The target is pyridoxamine 5'-phosphate oxidase from Actinomycetes.

Target sequence: MSVKVDLDRLSGTLADFTFAYLVTVGDDFRAHTVAVSPVLSGGTFDVGPVGNGTRRNTSAHPDVTLVWPPHDPGGHSLIVDGRGRVDGDAVTVTPVGAVLHRPAPT

Starting nanobody binder, numbered sequentially: QVQLQESGGGLVQAGGSLRLSCAASGYTVSFKLSGWYRQAPGKEREFVAAISLSGSTKYADSVKGRFTISRDNAKNTVYLQMNSLKPEDTAVYYCAAASLGINAETYWGQGTQVTVSS

The two are predicted to dock like this:
């Protein structure tokens, strides 16, 4: 269940969120997830330093996802699909789409 | 439920060509990565090729320049064009796909046999 978020509204939407997970995929077709604190600047996320596995996945398969969990119970997650780029030990992510996602009501 | 169905395998002479297809059925799911593995008798599965949702591709060194992966989003189908086939390409070829996000999952097909004769 998702509601589209326009990319030019990301910085406002991000005010309700704190940290994220970067999700990448390896040659084994398995997801690899790490906790990150991305910073949006000039329309691109600086994800900061990440481990070898995440960098290898991003270089090989640059379509990645950032997921911010809800701050409050029952809130929305922010999901940003983007293209990752490795620069040294760090990753940057250029967004291509974003949604707010909420599980079915309990 | 998502199912992957391979087709296009068979017997071909060395130097020949085959085109494999992998059609997805079930949910309408956007795969972040789709691709192919292969397994020859007595060997472990080996990565062959992958294509991302945005069209980025990766190939194993042993197939670069001979194999081309492509995707038709309207048909939810991934293709592997295999040219200049060699006997060492003989294997069962498996389709694979991954969804990413909150509920990441990996899907595998049942495999299709490719046999390249001398």
């Amino acid at each position: 269940m998702s509601v589209k978020v326009d990319l030019d509204r990301l910085s406002g939407t991000l005010a309700d969120f704190t940290f994220a997970y970067l999700v990448t995929v390896g040659d084994d077709f398995r997801a690899h997830t790490v906790a990150v604190s991305p910073v949006l600047s000039g329309g691109t996320f600086d994800v900061g330093p990440v481990g070898n596995g995440t960098r290898r996945n991003t270089s090989a398969h640059p379509d990645v996802t950032l997921v911010w969990p809800p701050h409050d119970p029952g809130g929305h997650s922010l999901i940003v699909d983007g293209r990752g780029r490795v620069d040294g030990d760090a990753v940057t992510v250029t967004p291509v789409g974003a949604v707010l996602h909420r599980p079915a009501p309990t | 439920q998502v199912q992957l169905q391979e087709s296009g395998g068979g017997l071909v002479q060395a130097g020949g060509s085959l085109r494999l297809s992998c059609a997805a059925s079930g949910y309408t799911v956007s795969f972040k990565l789709s691709g192919w593995y292969r397994q020859a008798p007595g060997k472990e599965r080996e990565f062959v090729a992958a294509i991302s949702l945005s069209g980025s591709t990766k190939y194993a060194d042993s197939v670069k320049g001979r194999f081309t992966i492509s995707r038709d989003n309207a048909k939810n189908t991934v293709y592997l064009q295999m040219n200049s086939l060699k006997p060492e390409d003989t294997a069962v070829y498996y389709c694979a796909a991954a969804s990413l996000g909150i509920n990441a999952e990996t899907y595998w097909g049942q495999g299709t046999q490719v046999t390249v004769s001398s």

Every structure and binding outcome here comes from computation, not from measurement.

## Step 1: A104P

A104P, in CDR3, is predicted to strengthen binding and is kept. Alanine only grazes the target's Ala31, whereas proline rests against it. The ring adds nonpolar surface and may also steady the loop.

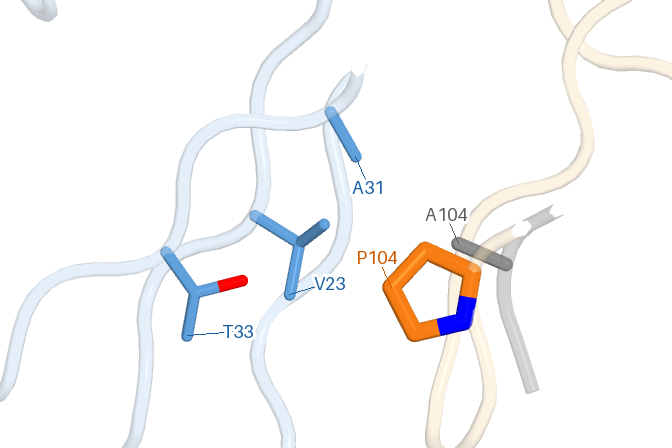
A104P near target Val23, Ala31 and Thr33, with the old side chain gray, the new one orange and target residues blue. In every panel, a dashed line is a polar contact in that particular model; the text goes by what most predictions agree on, which may be fewer bonds.

## Step 2: S30D and S99T

With S30D in CDR1 and S99T in CDR3, predicted affinity rises, and both join the incumbent. Neither position holds a lasting target contact before or after, although the binder's Leu100 trades target Val25 for Val64. The contacts do not explain the gain, and neither swap can be credited alone.

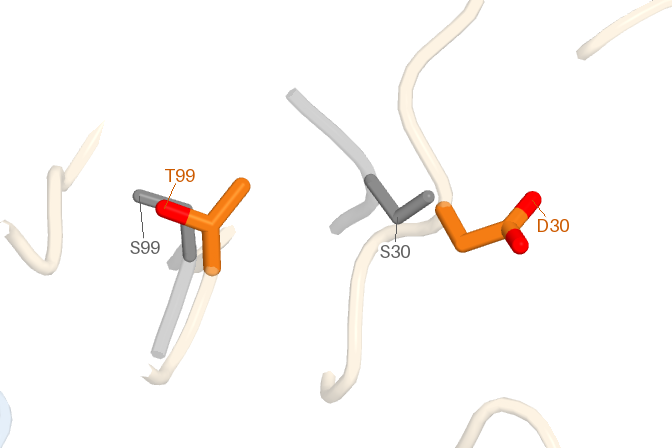
S30D and S99T, with no target residue near enough to draw.

## Step 3: K58Y and I102A

Pairing K58Y in CDR2 with I102A in CDR3 gives a large predicted loss. In the incumbent, Lys58 forms a salt bridge with target Asp27 and lies against His61, while Ile102 meets target Ile79 and His101. The variant cannot be placed reliably. Losing the charge, the nonpolar bulk or both could be responsible.

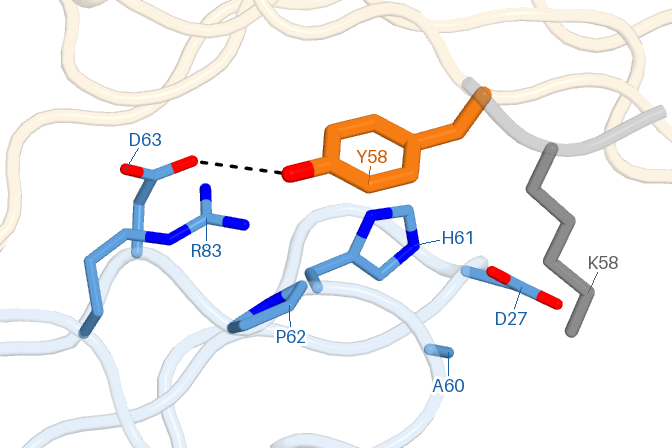
K58Y near target Asp27, Ala60, His61 and Pro62.

## Step 4: S54Q and A96K

The variant carrying S54Q in CDR2 and A96K in CDR3 is predicted to bind far worse, and its position on the target is uncertain. The incumbent's Ser54 hydrogen-bonds to target Asp63 and Arg83, and its Ala96 touches target Phe29. A long, charged lysine plausibly fits poorly beside that ring, but glutamine may also contribute.

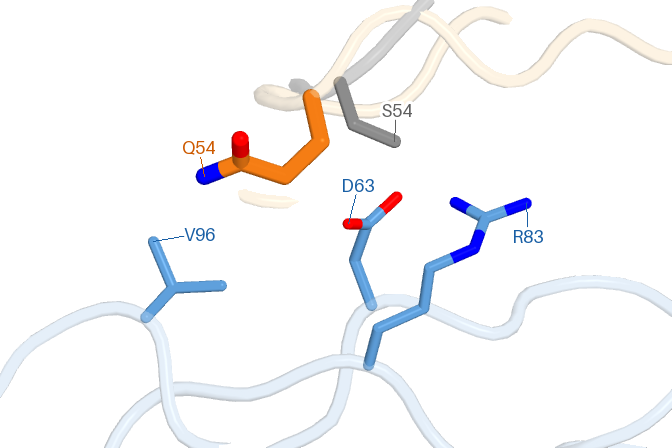
S54Q near target Asp63, Arg83 and Val96.

## Step 5: K58Y and L100K

When K58Y is combined with the CDR3 swap L100K, predicted affinity falls sharply, and no dependable binding mode emerges. The incumbent's Leu100 sits among target Val23, Thr24, Ala31 and Val64, a largely nonpolar patch where burying a charge is probably costly. The bridge to target Asp27 is removed as well, so the cause remains unresolved.

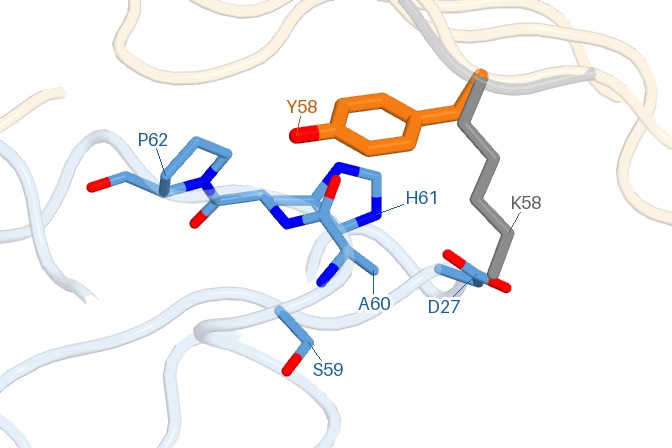
K58Y, overlaid on the earlier design's pose, near target Asp27, Ala60 and His61.

## Step 6: I102E

I102E leaves predicted affinity about level, so isoleucine stays. Glutamate keeps the contact with target Ile79, exchanges His101 for Val67 and adds a hydrogen bond to Ser77. Its carbon stem seems to stand in for isoleucine while its tip finds a polar partner.

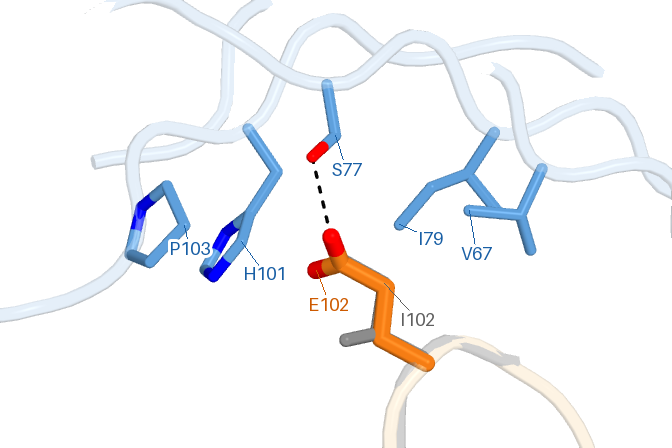
I102E among target Val67, Ser77, Ile79 and His101.

## Step 7: G101P

G101P, in CDR3, is computed to be strongly unfavorable. Glycine skims target Val23, Thr65 and Val67, while the proline variant yields no trustworthy complex. The loop may need a backbone shape that proline cannot adopt, or may lack room for the ring.

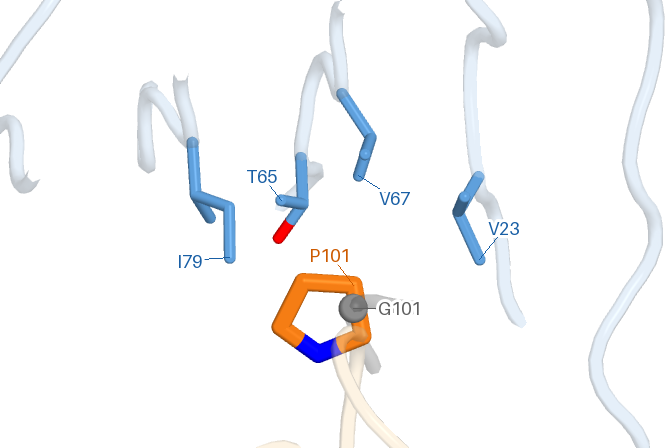
G101P near target Val23, Thr65, Val67 and Ile79.

## Step 8: S54L

The CDR2 swap S54L is computed to be roughly neutral and is not kept. Serine's hydrogen bonds to target Asp63 and Arg83 give way to simple packing against Asp63. Elsewhere, the binder's Phe47, Leu100 and Trp108 gain contacts while its Tyr37 and Lys58 lose some, and these shifts may cancel out.

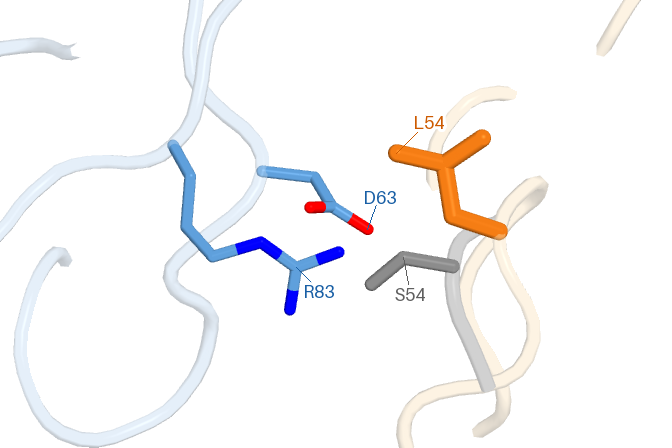
S54L beside target Asp63 and Arg83.

## Step 9: L33F and A98E

Together, L33F in CDR1 and A98E in CDR3 are predicted to weaken binding greatly, leaving the binder without a reliable placement. Both original residues touch target Phe29, and Leu33 also meets target Val25 and His61. Extra bulk, a buried charge or both probably disrupt this cluster.

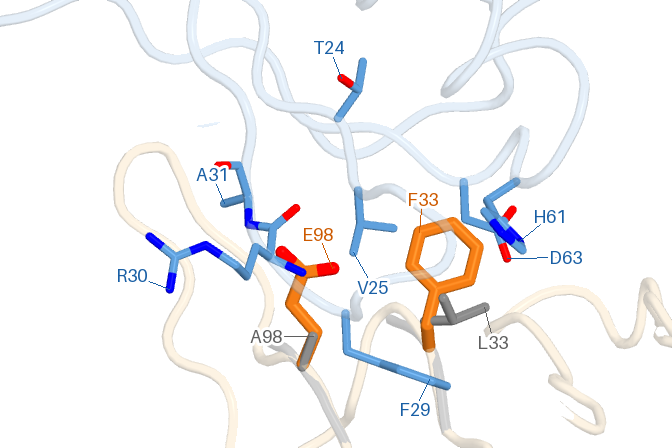
L33F and A98E, overlaid on the earlier design's pose, near target Val25, Phe29 and His61.

## Step 10: G35S

G35S, in CDR1, produces a large predicted loss. Glycine makes only glancing contact with target Phe29, and with serine the modelled complex becomes uncertain. Having no side chain here may be what leaves space for the target's ring.

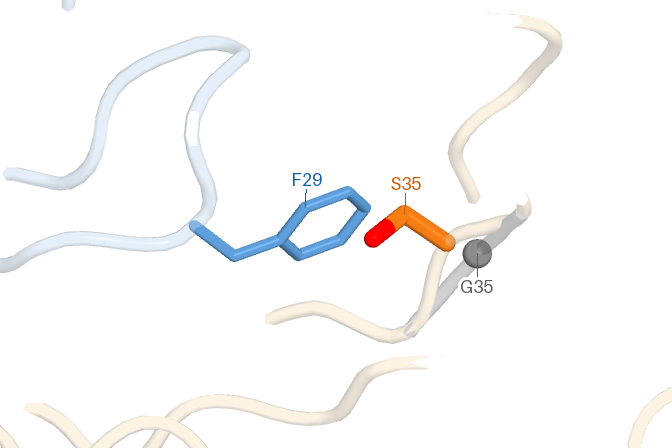
G35S, overlaid on the earlier design's pose, beside target Phe29.

## Step 11: T106N

After T106N in CDR3, predicted binding is essentially unchanged, and the incumbent stands. Like threonine, asparagine lies against target Phe29 and hydrogen-bonds to its backbone, so either polar residue appears to serve. The binder's Ala50 loses touch with target Phe29, and its Leu100 with target Ala31, at no evident net cost.

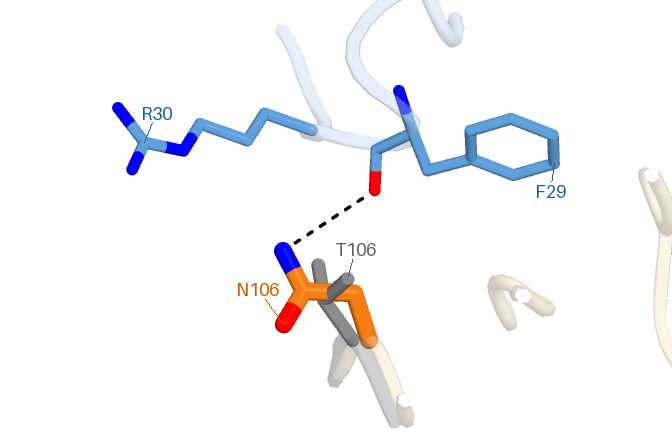
T106N near target Phe29 and Arg30.

## Step 12: S56V

S56V, in CDR2, brings a predicted gain and enters the incumbent. Serine touches target Pro62 and hydrogen-bonds to Arg83, whereas valine keeps only the Pro62 contact. A compact nonpolar side chain probably suits the proline ring well enough to outweigh both that bond and a lost contact between binder Ala50 and target Phe29.

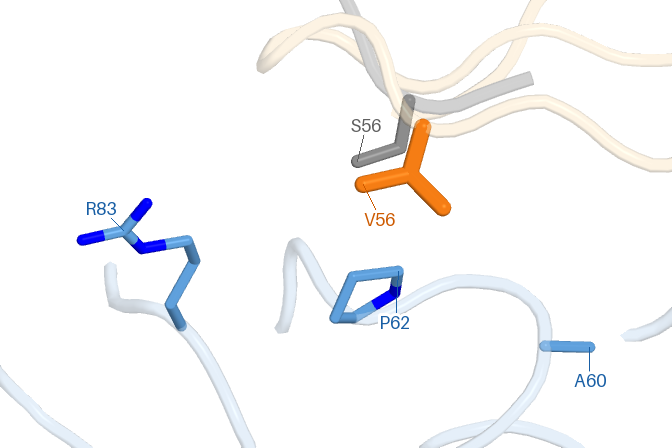
S56V near target Ala60, Pro62 and Arg83.

## Step 13: A50L

With A50L in CDR2, predicted affinity falls steeply. Alanine just brushes target Phe29 and His61, while leucine presses against both and against Asp27. However, the binder's Phe47 loses target Asp27 and Phe29, and its Lys32 no longer packs against target Asp81. Leucine appears to make its contacts by displacing existing ones.

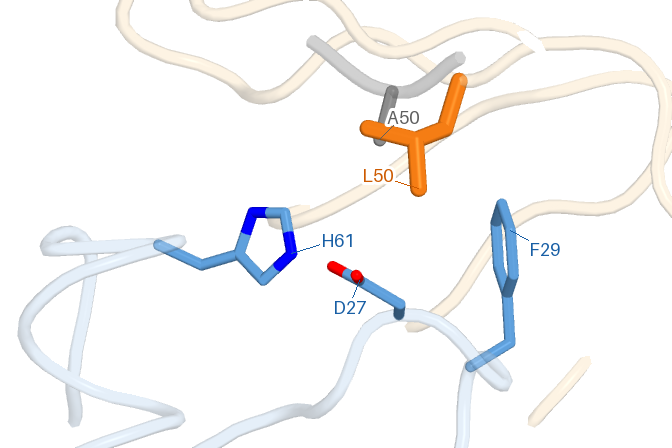
A50L among target Asp27, Phe29 and His61.

## Step 14: V56L

The V56L variant is predicted to bind worse, so valine remains. Leucine keeps target Pro62 and reaches Arg83. Although the binder's Ala50 and Lys58 gain contacts, its Tyr37 loses a hydrogen bond to target Asp27 and packing with Phe29, and its Lys32 loses packing with target Asp81. The longer side chain may nudge the binder out of position.

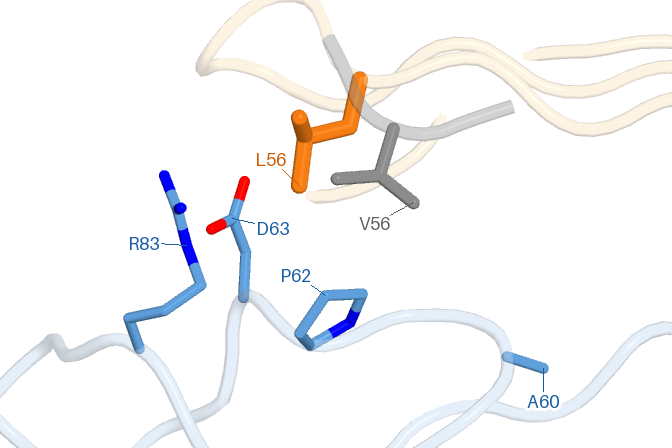
V56L near target Pro62, Asp63 and Arg83.

## Step 15: S54R

S54R is computed to be unfavorable. Arginine forms a salt bridge with target Asp63, but the hydrogen bonds to that residue from binder Ser54 and the Leu53 backbone disappear. Binder Leu100 also leaves target Ala31. Since S54L gives up serine's bonds without net cost, the wider disturbance is the likelier cause.

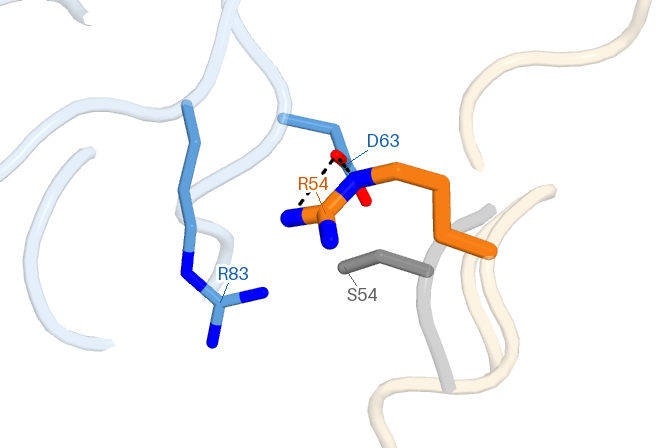
S54R beside target Asp63 and Arg83.

## Step 16: A97D

A97D, in CDR3, is predicted to weaken binding and is dropped. Alanine lies at the fringe of target Phe29, and aspartate makes no lasting target contact. The binder's Ala50 and Ser52 actually gain packing, so the contacts do not account for the loss. A charge at the base of the loop may unsettle it.

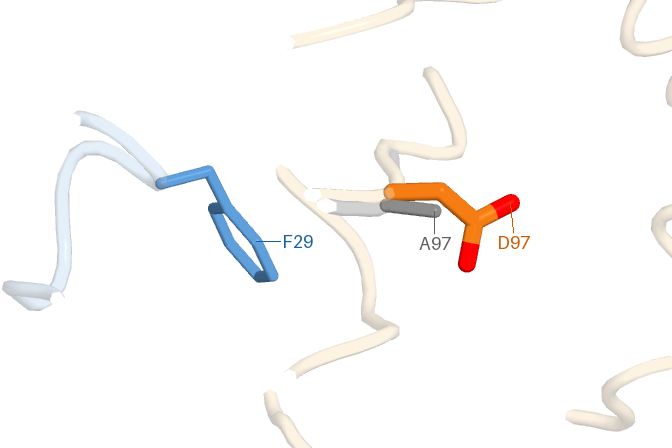
A97D near target Phe29.

## The resulting design

The best design overall carries S30D, S56V, S99T and A104P. It is predicted to bind far better than the start, with a confidently modelled interface.

Final sequence: QVQLQESGGGLVQAGGSLRLSCAASGYTVDFKLSGWYRQAPGKEREFVAAISLSGVTKYADSVKGRFTISRDNAKNTVYLQMNSLKPEDTAVYYCAAATLGINPETYWGQGTQVTVSS

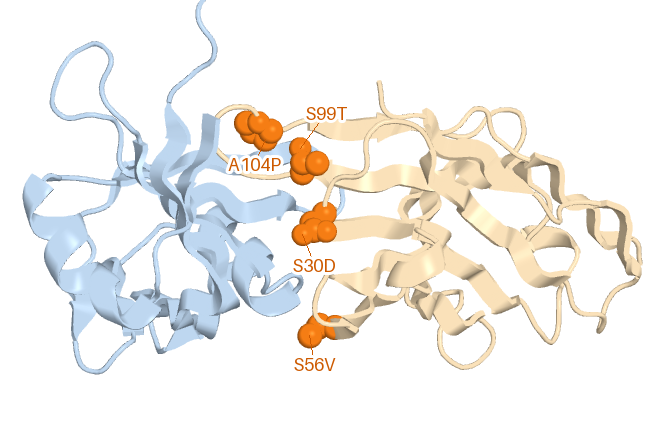
The final complex, with the target pale blue, the binder pale orange and the side chains changed by S30D, S56V, S99T and A104P as orange spheres.

## What this target wants from a binder

The predictions favor a close, uncharged pocket around target Phe29, lined by binder Leu33, Ala96 and Ala98 and the framework aromatics Tyr37 and Phe47. Threonine or asparagine at binder position 106 bonds to the Phe29 backbone. Binder positions 35 and 50 are best left small.

Nonpolar contacts extend the interface: binder Leu100 on the patch around target Val23, Pro104 on target Ala31, and Val56, preferred over serine and leucine, on target Pro62. The best design also pairs its Lys32 and Lys58 with target Asp81 and Asp27, respectively, and its residues 52 to 54 hydrogen-bond to target Asp63. The binder tolerates leucine at 54 and glutamate at 102.

The predictions disfavor added bulk at binder positions 35 and 50, arginine at 54, aspartate at 97 and proline at 101. Charges at 96, 98 and 100 and tyrosine at 58 are also suspect, though tried only in paired swaps. Several swaps that add a contact still lower predicted affinity, so each new contact should be weighed against those it displaces.